# Mutating a minibinder against a Haloarcula DUF1508 protein

The target is a DUF1508 domain-containing protein from Haloarcula, or possibly one domain of it.

Target sequence: MDARDEPTARLGRRLETALEGALADSVSWTVTTDGPVIARLPDREFAFERADSPNGHRWTVVLRADGSVVSKFGQFETIDDVVETVESLVHSDVRYTVCCDG

Starting binder sequence: PSLRERIRKESKIAVKEILEEEKEAIKKAKDRRKLMDKLMRKLHKKQSKIFKKYLGEKPEPPKSYVQPNKKMSFEKTLLLNADSAINEQLDNQ

Here is the predicted structure of the unmutated complex.
Amino acid sequence: MDARDEPTARLGRRLETALEGALADSVSWTVTTDGPVIARLPDREFAFERADSPNGHRWTVVLRADGSVVSKFGQFETIDDVVETVESLVHSDVRYTVCCDG
Amino acid sequence: PSLRERIRKESKIAVKEILEEEKEAIKKAKDRRKLMDKLMRKLHKKQSKIFKKYLGEKPEPPKSYVQPNKKMSFEKTLLLNADSAINEQLDNQ
Repeated sequence: MDARDEPTARLGRRLETALEGALADSVSWTVTTDGPVIARLPDREFAFERADSPNGHRWTVVLRADGSVVSKFGQFETIDDVVETVESLVHSDVRYTVCCDG
Repeated sequence: PSLRERIRKESKIAVKEILEEEKEAIKKAKDRRKLMDKLMRKLHKKQSKIFKKYLGEKPEPPKSYVQPNKKMSFEKTLLLNADSAINEQLDNQ
């Protein structure tokens, strides 16, 4: 077993707990941590980008749906904030403005 | 503070202004999706001024944004979408 980054493993465990609590049993999902952290749902995925900073790690939550990046949220200073944000987003509808001037 | 942090601070103020301006509409909203579209237009106008001030650029309107739901208030939703606008603008540099 290779040495795994402690913050990455902790984020993965917290995401699994959050998704189990937030989603109905009929909704399949996965969290992988063997490379970048990715939470996959049937209709969207969250990728978690980490950046080093003087005060520790900062996180960006990348929401993808329909084959493209929808939004990039952050930067967050704590894993608690990242997980809370994902819990809020798992039920959000995405509004697309491509049909307009966008 | 960094450029990103300055823009974020002013964006939070803009969100608070929008929430106060539309306080009654938010309480009475019958069509929350339509109201959110209005709030996002107001946010784009306010953030455009902020981006011009710090970056000298006129931002494009957002191509997508998230909607509020039973667990995510208009305030939280606006704050998240404001963050995404900042990240999109700065990442496209």

All the structures and binding effects described here are computed, not measured.

Round 1. The Q67F variant is predicted to engage the target far less strongly than the parent sequence, which for now is the starting design. Binder Gln67 sits in a loop, where its backbone hydrogen-bonds to target Ser92 and Asp93 while the residue rests against Asp93 and Arg95. With phenylalanine, the binder cannot be placed reliably, so there are no new contacts to compare. A rigid ring may be a poor substitute for a flexible chain here. The mutation is dropped.

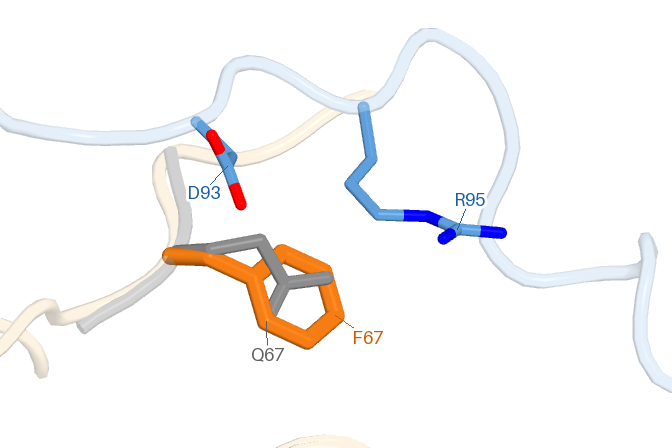
Q67F near target Asp93 and Arg95, with the old side chain in gray, the new one in orange and target residues in blue. In every panel, a dashed line is a polar contact in that particular model; the text counts only contacts that most of the models share.

Round 2. With Q67M, predicted engagement of the target intensifies. Methionine keeps the backbone hydrogen bonds to target Ser92 and Asp93 and still lies against Asp93 and Arg95, while binder Arg33 gains contact with that same arginine. Methionine is about as long and flexible as glutamine but less polar, so it may suit the hydrocarbon stretch of Arg95 better. This variant becomes the parent sequence.

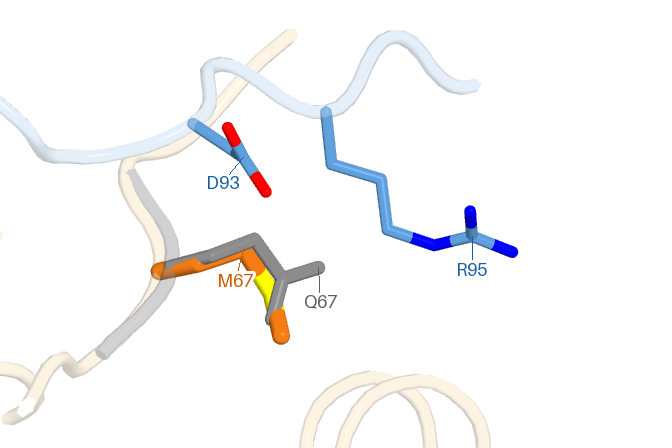
Q67M in the binder, beside target Asp93 and Arg95.

Round 3. As for R33Y with Y65F, the design ends up with far worse predicted binding. In the binder's second helix, Tyr33 removes a positive charge from beside target Arg95 and hydrogen-bonds to target Asp93. On the binder's strand, Phe65 retains tyrosine's backbone pairing with target Arg95 and its packing against Arg95 and Thr97. Among other shifts, binder Asn69 loses its hydrogen bond to target Ser92. The local changes look harmless, and this round cannot assign blame to either mutation. Neither is kept.

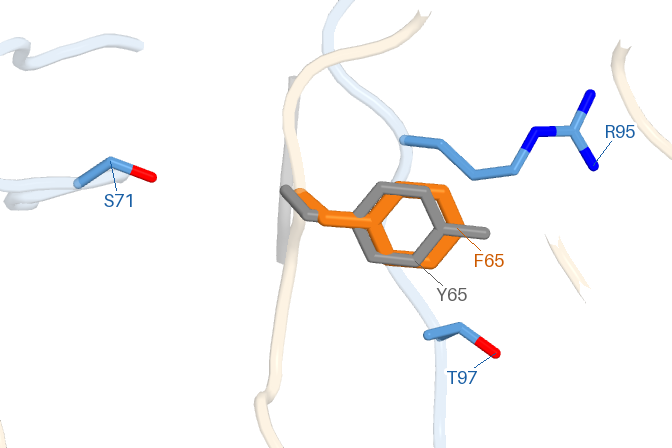
The Y65F mutation, with target Ser71, Arg95 and Thr97.

Round 4. The computed binding verdict on V66I: worsened. Binder Val66, also on the strand, nestles against the hydrophobic target residues Phe73 and Leu89. Isoleucine reaches the same partners, and binder Tyr65 gains a hydrogen bond to target Arg95, but binder Met72 loses touch with Leu89. The extra carbon may crowd a space that valine already fills. Val66 stays.

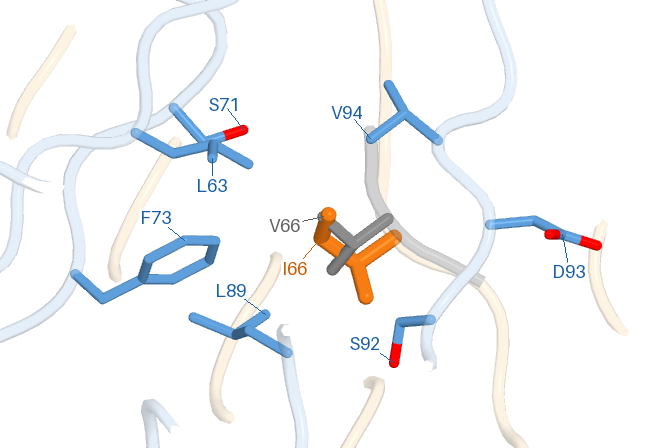
V66I among target residues including Phe73, Leu89 and Val94.

Round 5. The Y65F variant is one to drop, as it is predicted to bind far worse. Removing the hydroxyl preserves the backbone pairing with target Arg95 and the packing against Arg95 and Thr97, and binder Asp83 even adds a hydrogen bond to the backbone of target Gly74. These contacts do not explain the loss. Still, Y65F alone is enough to damage this parent sequence, so it may account for much of round 3.

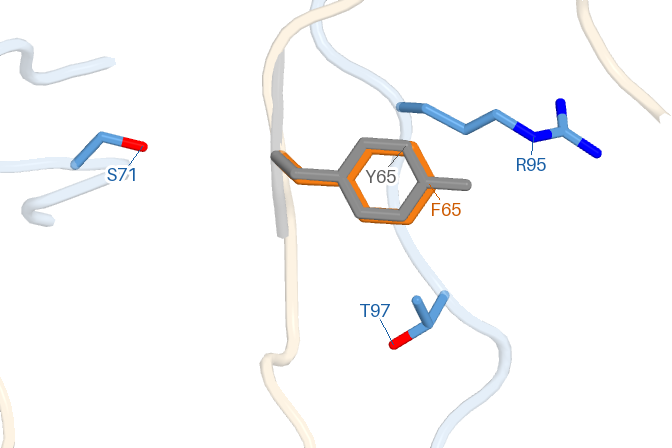
Y65F alongside target Ser71, Arg95 and Thr97.

Round 6. The variant carrying R33E and S64G is expected to engage the target more strongly than the parent sequence does. Binder Glu33 still leans on target Arg95, replacing a like charge with an opposite one, though no salt bridge appears. On the strand, Gly64 gives up serine's hydrogen bond to the backbone of target Val70 and its packing against Tyr96, leaving only glancing contact. Binder Glu88 also comes to rest against target Lys72. Relief of repulsion is a plausible benefit, as is glycine's backbone freedom, but their effects cannot be separated. Both mutations are carried forward.

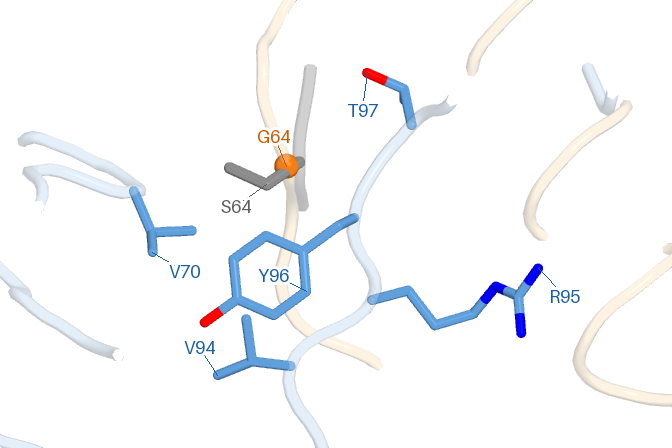
S64G with nearby target residues, including Val70, Arg95 and Tyr96.

Round 7. With E88D and D91G together, modelled engagement persists roughly unchanged. Both positions lie in the binder's third helix, near target Lys72. The shorter Asp88 only grazes the lysine that Glu88 rested against, and Gly91 forfeits Asp91's salt bridge to it without finding another lasting partner. These acidic side chains seem to add little, perhaps because water competes well for charged groups. With nothing gained, the parent sequence stands.

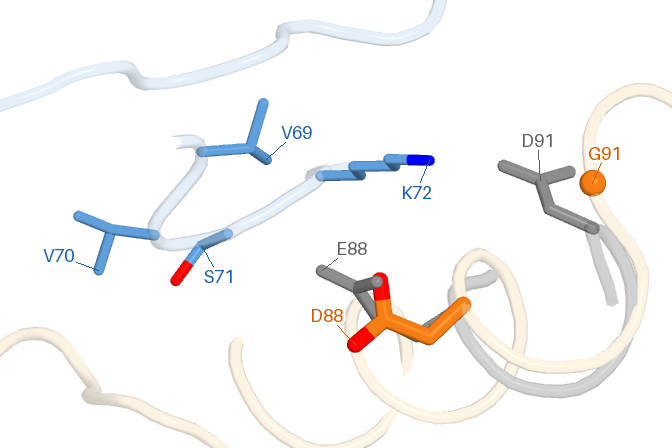
E88D and D91G, shown with target Val69 through Lys72.

Round 8. As for V66I on the updated parent sequence, predicted binding ends up far worse. Isoleucine again meets target Phe73 and Leu89, as valine does, but the surroundings shift. Binder Pro62 and Lys63 lose backbone hydrogen bonding to target Thr97, and binder Leu80 parts from target Thr85. New contacts, such as binder Pro62 against target Cys99, apparently do not compensate. The added bulk may nudge the strand out of place, and the mutation is left behind.

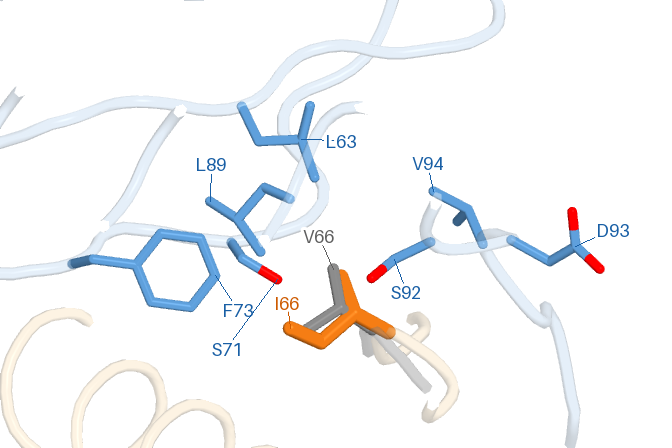
V66I and its target neighbors, including Leu63, Phe73 and Leu89.

Round 9. The predicted binding verdict on M72I: greatly worsened. Binder Met72 extends from the loop before the third helix to lie across Ser88 and Leu89 on a target helix. Isoleucine retains only Ser88, and binder Leu80 loses target Thr85. Although also hydrophobic, isoleucine is shorter and branches next to the backbone, so it probably lacks the necessary reach. Met72 is retained.

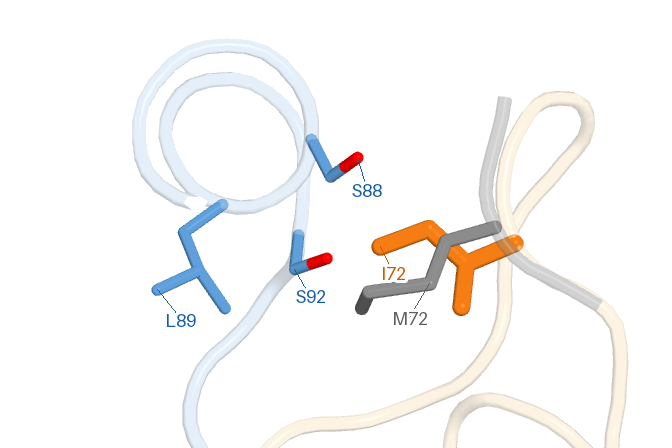
M72I next to target Ser88, Leu89 and Ser92.

Round 10. The Y65F variant, now made alongside Glu33 and Gly64, is a keeper, with better predicted binding. Phe65 maintains the backbone pairing and packing with target Arg95, while shedding tyrosine's additional hydrogen bond to that residue and its contact with target Thr97. Binder Asp37 now packs against Arg95 as well. Only R33E and S64G distinguish this parent sequence from that of round 5, so the reversal depends on one or both. They may let the ring and the arginine settle differently. Y65F joins the parent sequence.

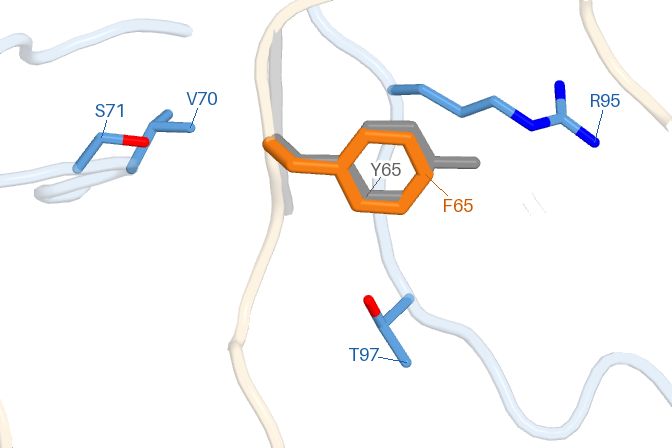
Y65F with target Val70, Ser71, Arg95 and Thr97.

Round 11. The M72L variant is computed to engage the target far less strongly than the parent sequence does. Where methionine lies against target Ser88 and Leu89, leucine merely brushes them and Ser92. Binder Asn69 also loses contact with target His91, and binder Leu80 with target Phe76. Leucine branches farther out than isoleucine yet also fares badly, which suggests that methionine's long, unbranched shape matters. The mutation is set aside.

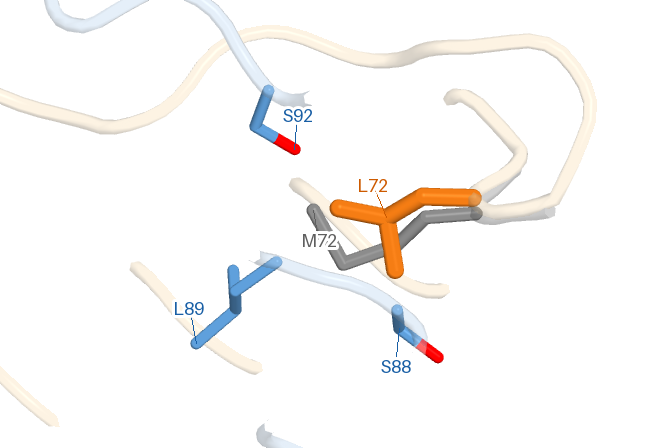
M72L near target Ser88, Leu89 and Ser92.

Round 12. With K76E, predicted engagement wanes sharply. Binder Lys76, in the third helix, hydrogen-bonds to target Ser88, whereas glutamate finds no stable partner. Binder Leu80 also loses its packing against target Phe76 and Thr85. Target Glu84 is nearby and forms a salt bridge with Lys76 in the starting design, so reversing the charge may add repulsion to the cost of the lost hydrogen bond. Lys76 stays.

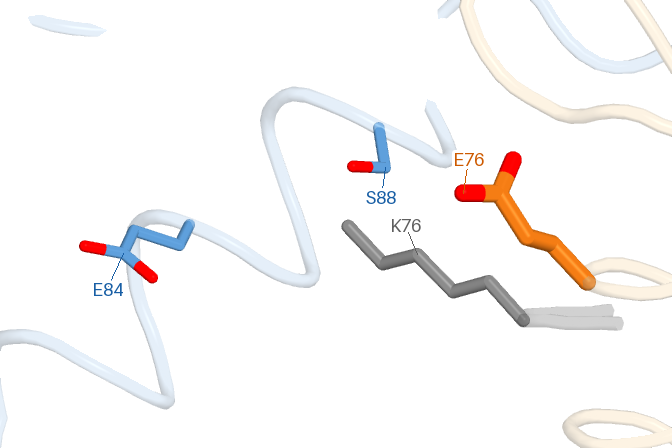
K76E together with target Glu84 and Ser88.

Round 13. As for N69Y, the binder is expected to end up binding far worse. In the binder's loop, Asn69 hydrogen-bonds to target Ser92 and the backbone of Ser88, and sits against His91. The tyrosine variant yields no trustworthy arrangement of the complex, so its contacts are unknown. A large ring probably cannot reproduce the close polar fit of a small amide. The parent sequence is unchanged.

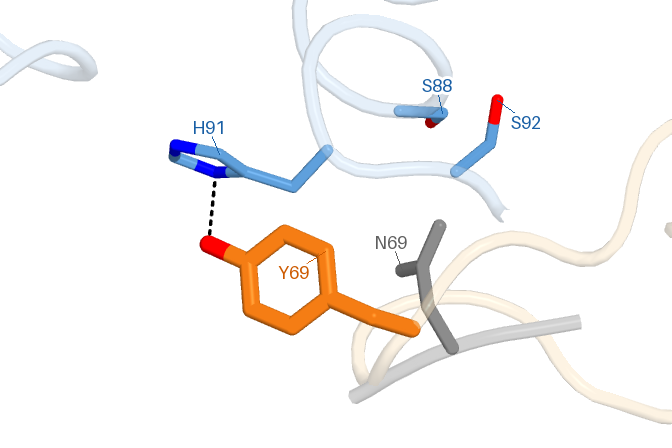
N69Y with target Ser88, His91 and Ser92.

Round 14. The modelled binding verdict on F65R: much worsened. Binder Arg65 preserves the strand's backbone pairing with target Arg95, but replaces the ring's packing with a nearby positive charge. Binder Asp37 loses both its salt bridge and its packing with Arg95, and binder Asn69 shifts a hydrogen bond from the backbone of target Ser88 to that of His91. Repulsion between the arginines is the likely problem, and Phe65 remains.

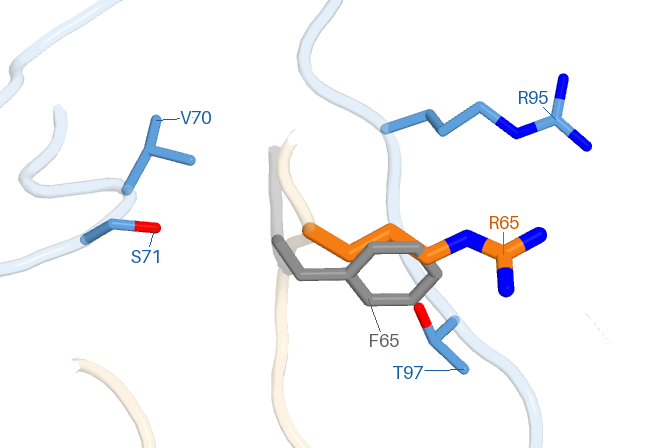
F65R beside target Val70, Ser71, Arg95 and Thr97.

Round 15. The M72A variant is one to discard, with far weaker predicted binding. It cuts the loop side chain that spans target Ser88 and Leu89 down to a methyl group, and the binder's position on the target becomes uncertain. There are no dependable new contacts to inspect, but the result fits the inference from isoleucine and leucine that this position needs reach.

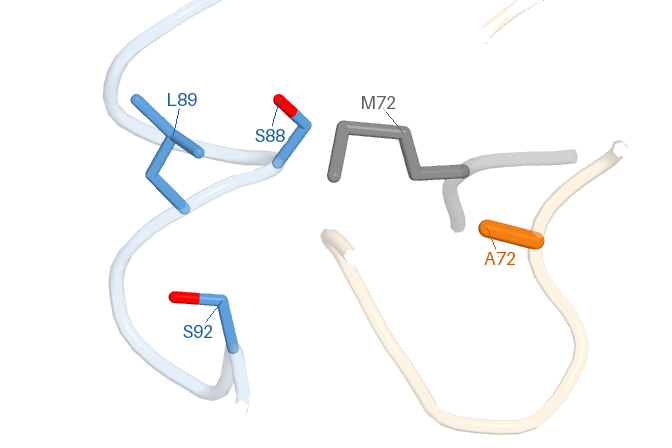
M72A shown with target Ser88, Leu89 and Ser92.

Round 16. The M67F variant is predicted to engage the target much less strongly than the parent sequence does. Phenylalanine keeps methionine's backbone hydrogen bonds to target Ser92 and Asp93 and its packing against Asp93 and Arg95. However, binder Asp37 loses its salt bridge and packing with Arg95, and binder Asn69 its hydrogen bond to Ser92, even as contacts form elsewhere. Read alongside round 1, this suggests that a ring here disturbs its neighbors. Met67 is kept.

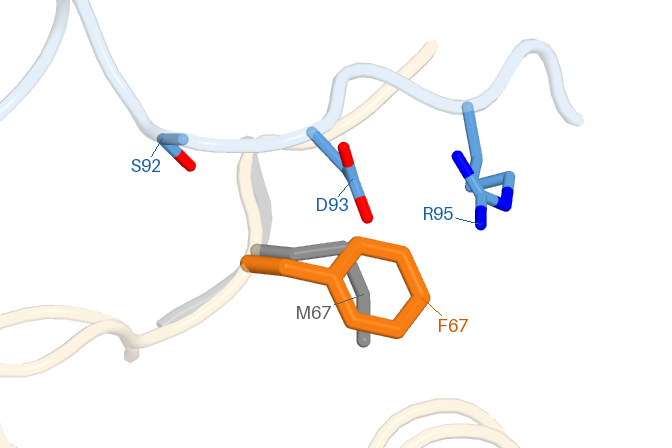
M67F near target Ser92, Asp93 and Arg95.

Round 17. With V66I, this time next to binder Phe65, computed engagement wanes steeply. Isoleucine still touches target Phe73 and Leu89, but binder Met72 loses Leu89 and binder Leu80 loses target Phe76 and Thr85. In each parent sequence tested, this mutation keeps valine's partners while other contacts slip, consistent with a site too snug for an extra carbon. It is not carried forward.

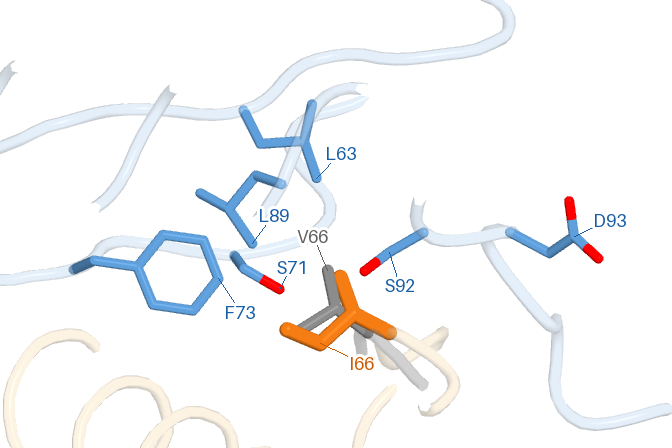
V66I amid target residues including Ser71, Phe73 and Leu89.

The best design overall comes from round 10 and carries R33E, S64G, Y65F and Q67M. It is predicted to bind far better than the starting design, and its interface is modelled with confidence.

Final binder sequence: PSLRERIRKESKIAVKEILEEEKEAIKKAKDREKLMDKLMRKLHKKQSKIFKKYLGEKPEPPKGFVMPNKKMSFEKTLLLNADSAINEQLDNQ

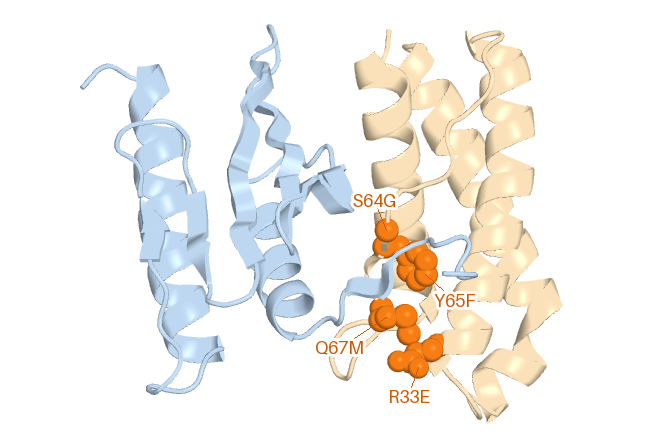
The whole final complex, with the target in pale blue, the binder in pale orange and side chains that differ from the start as orange spheres.

So what does this target want from a binder? The predictions favor backbone pairing from binder positions 63, 65 and 67 to target Thr97, Arg95 and Asp93, with well-matched side chains around Arg95. That means a salt bridge from binder Asp37, flexible methionine rather than phenylalanine at 67, and an aromatic ring rather than a positive charge at 65. Binder Glu33 and Gly64 are favored as a pair, and phenylalanine beats tyrosine at 65 only in the design that has them.

The predictions also favor a close fit over target Phe73 and Leu89, supplied by compact Val66, long, unbranched Met72 and hydrophobic Leu80 on the binder, although Leu80 itself is never varied. Beside that patch, the small amide of binder Asn69 and the positive Lys76 provide hydrogen bonds around target Ser88 and Ser92, while the acids at binder positions 88 and 91 appear dispensable. The changes to avoid, by these predictions, are extra bulk at 66 or 69, a shorter or branched side chain at 72, and a negative charge at 76.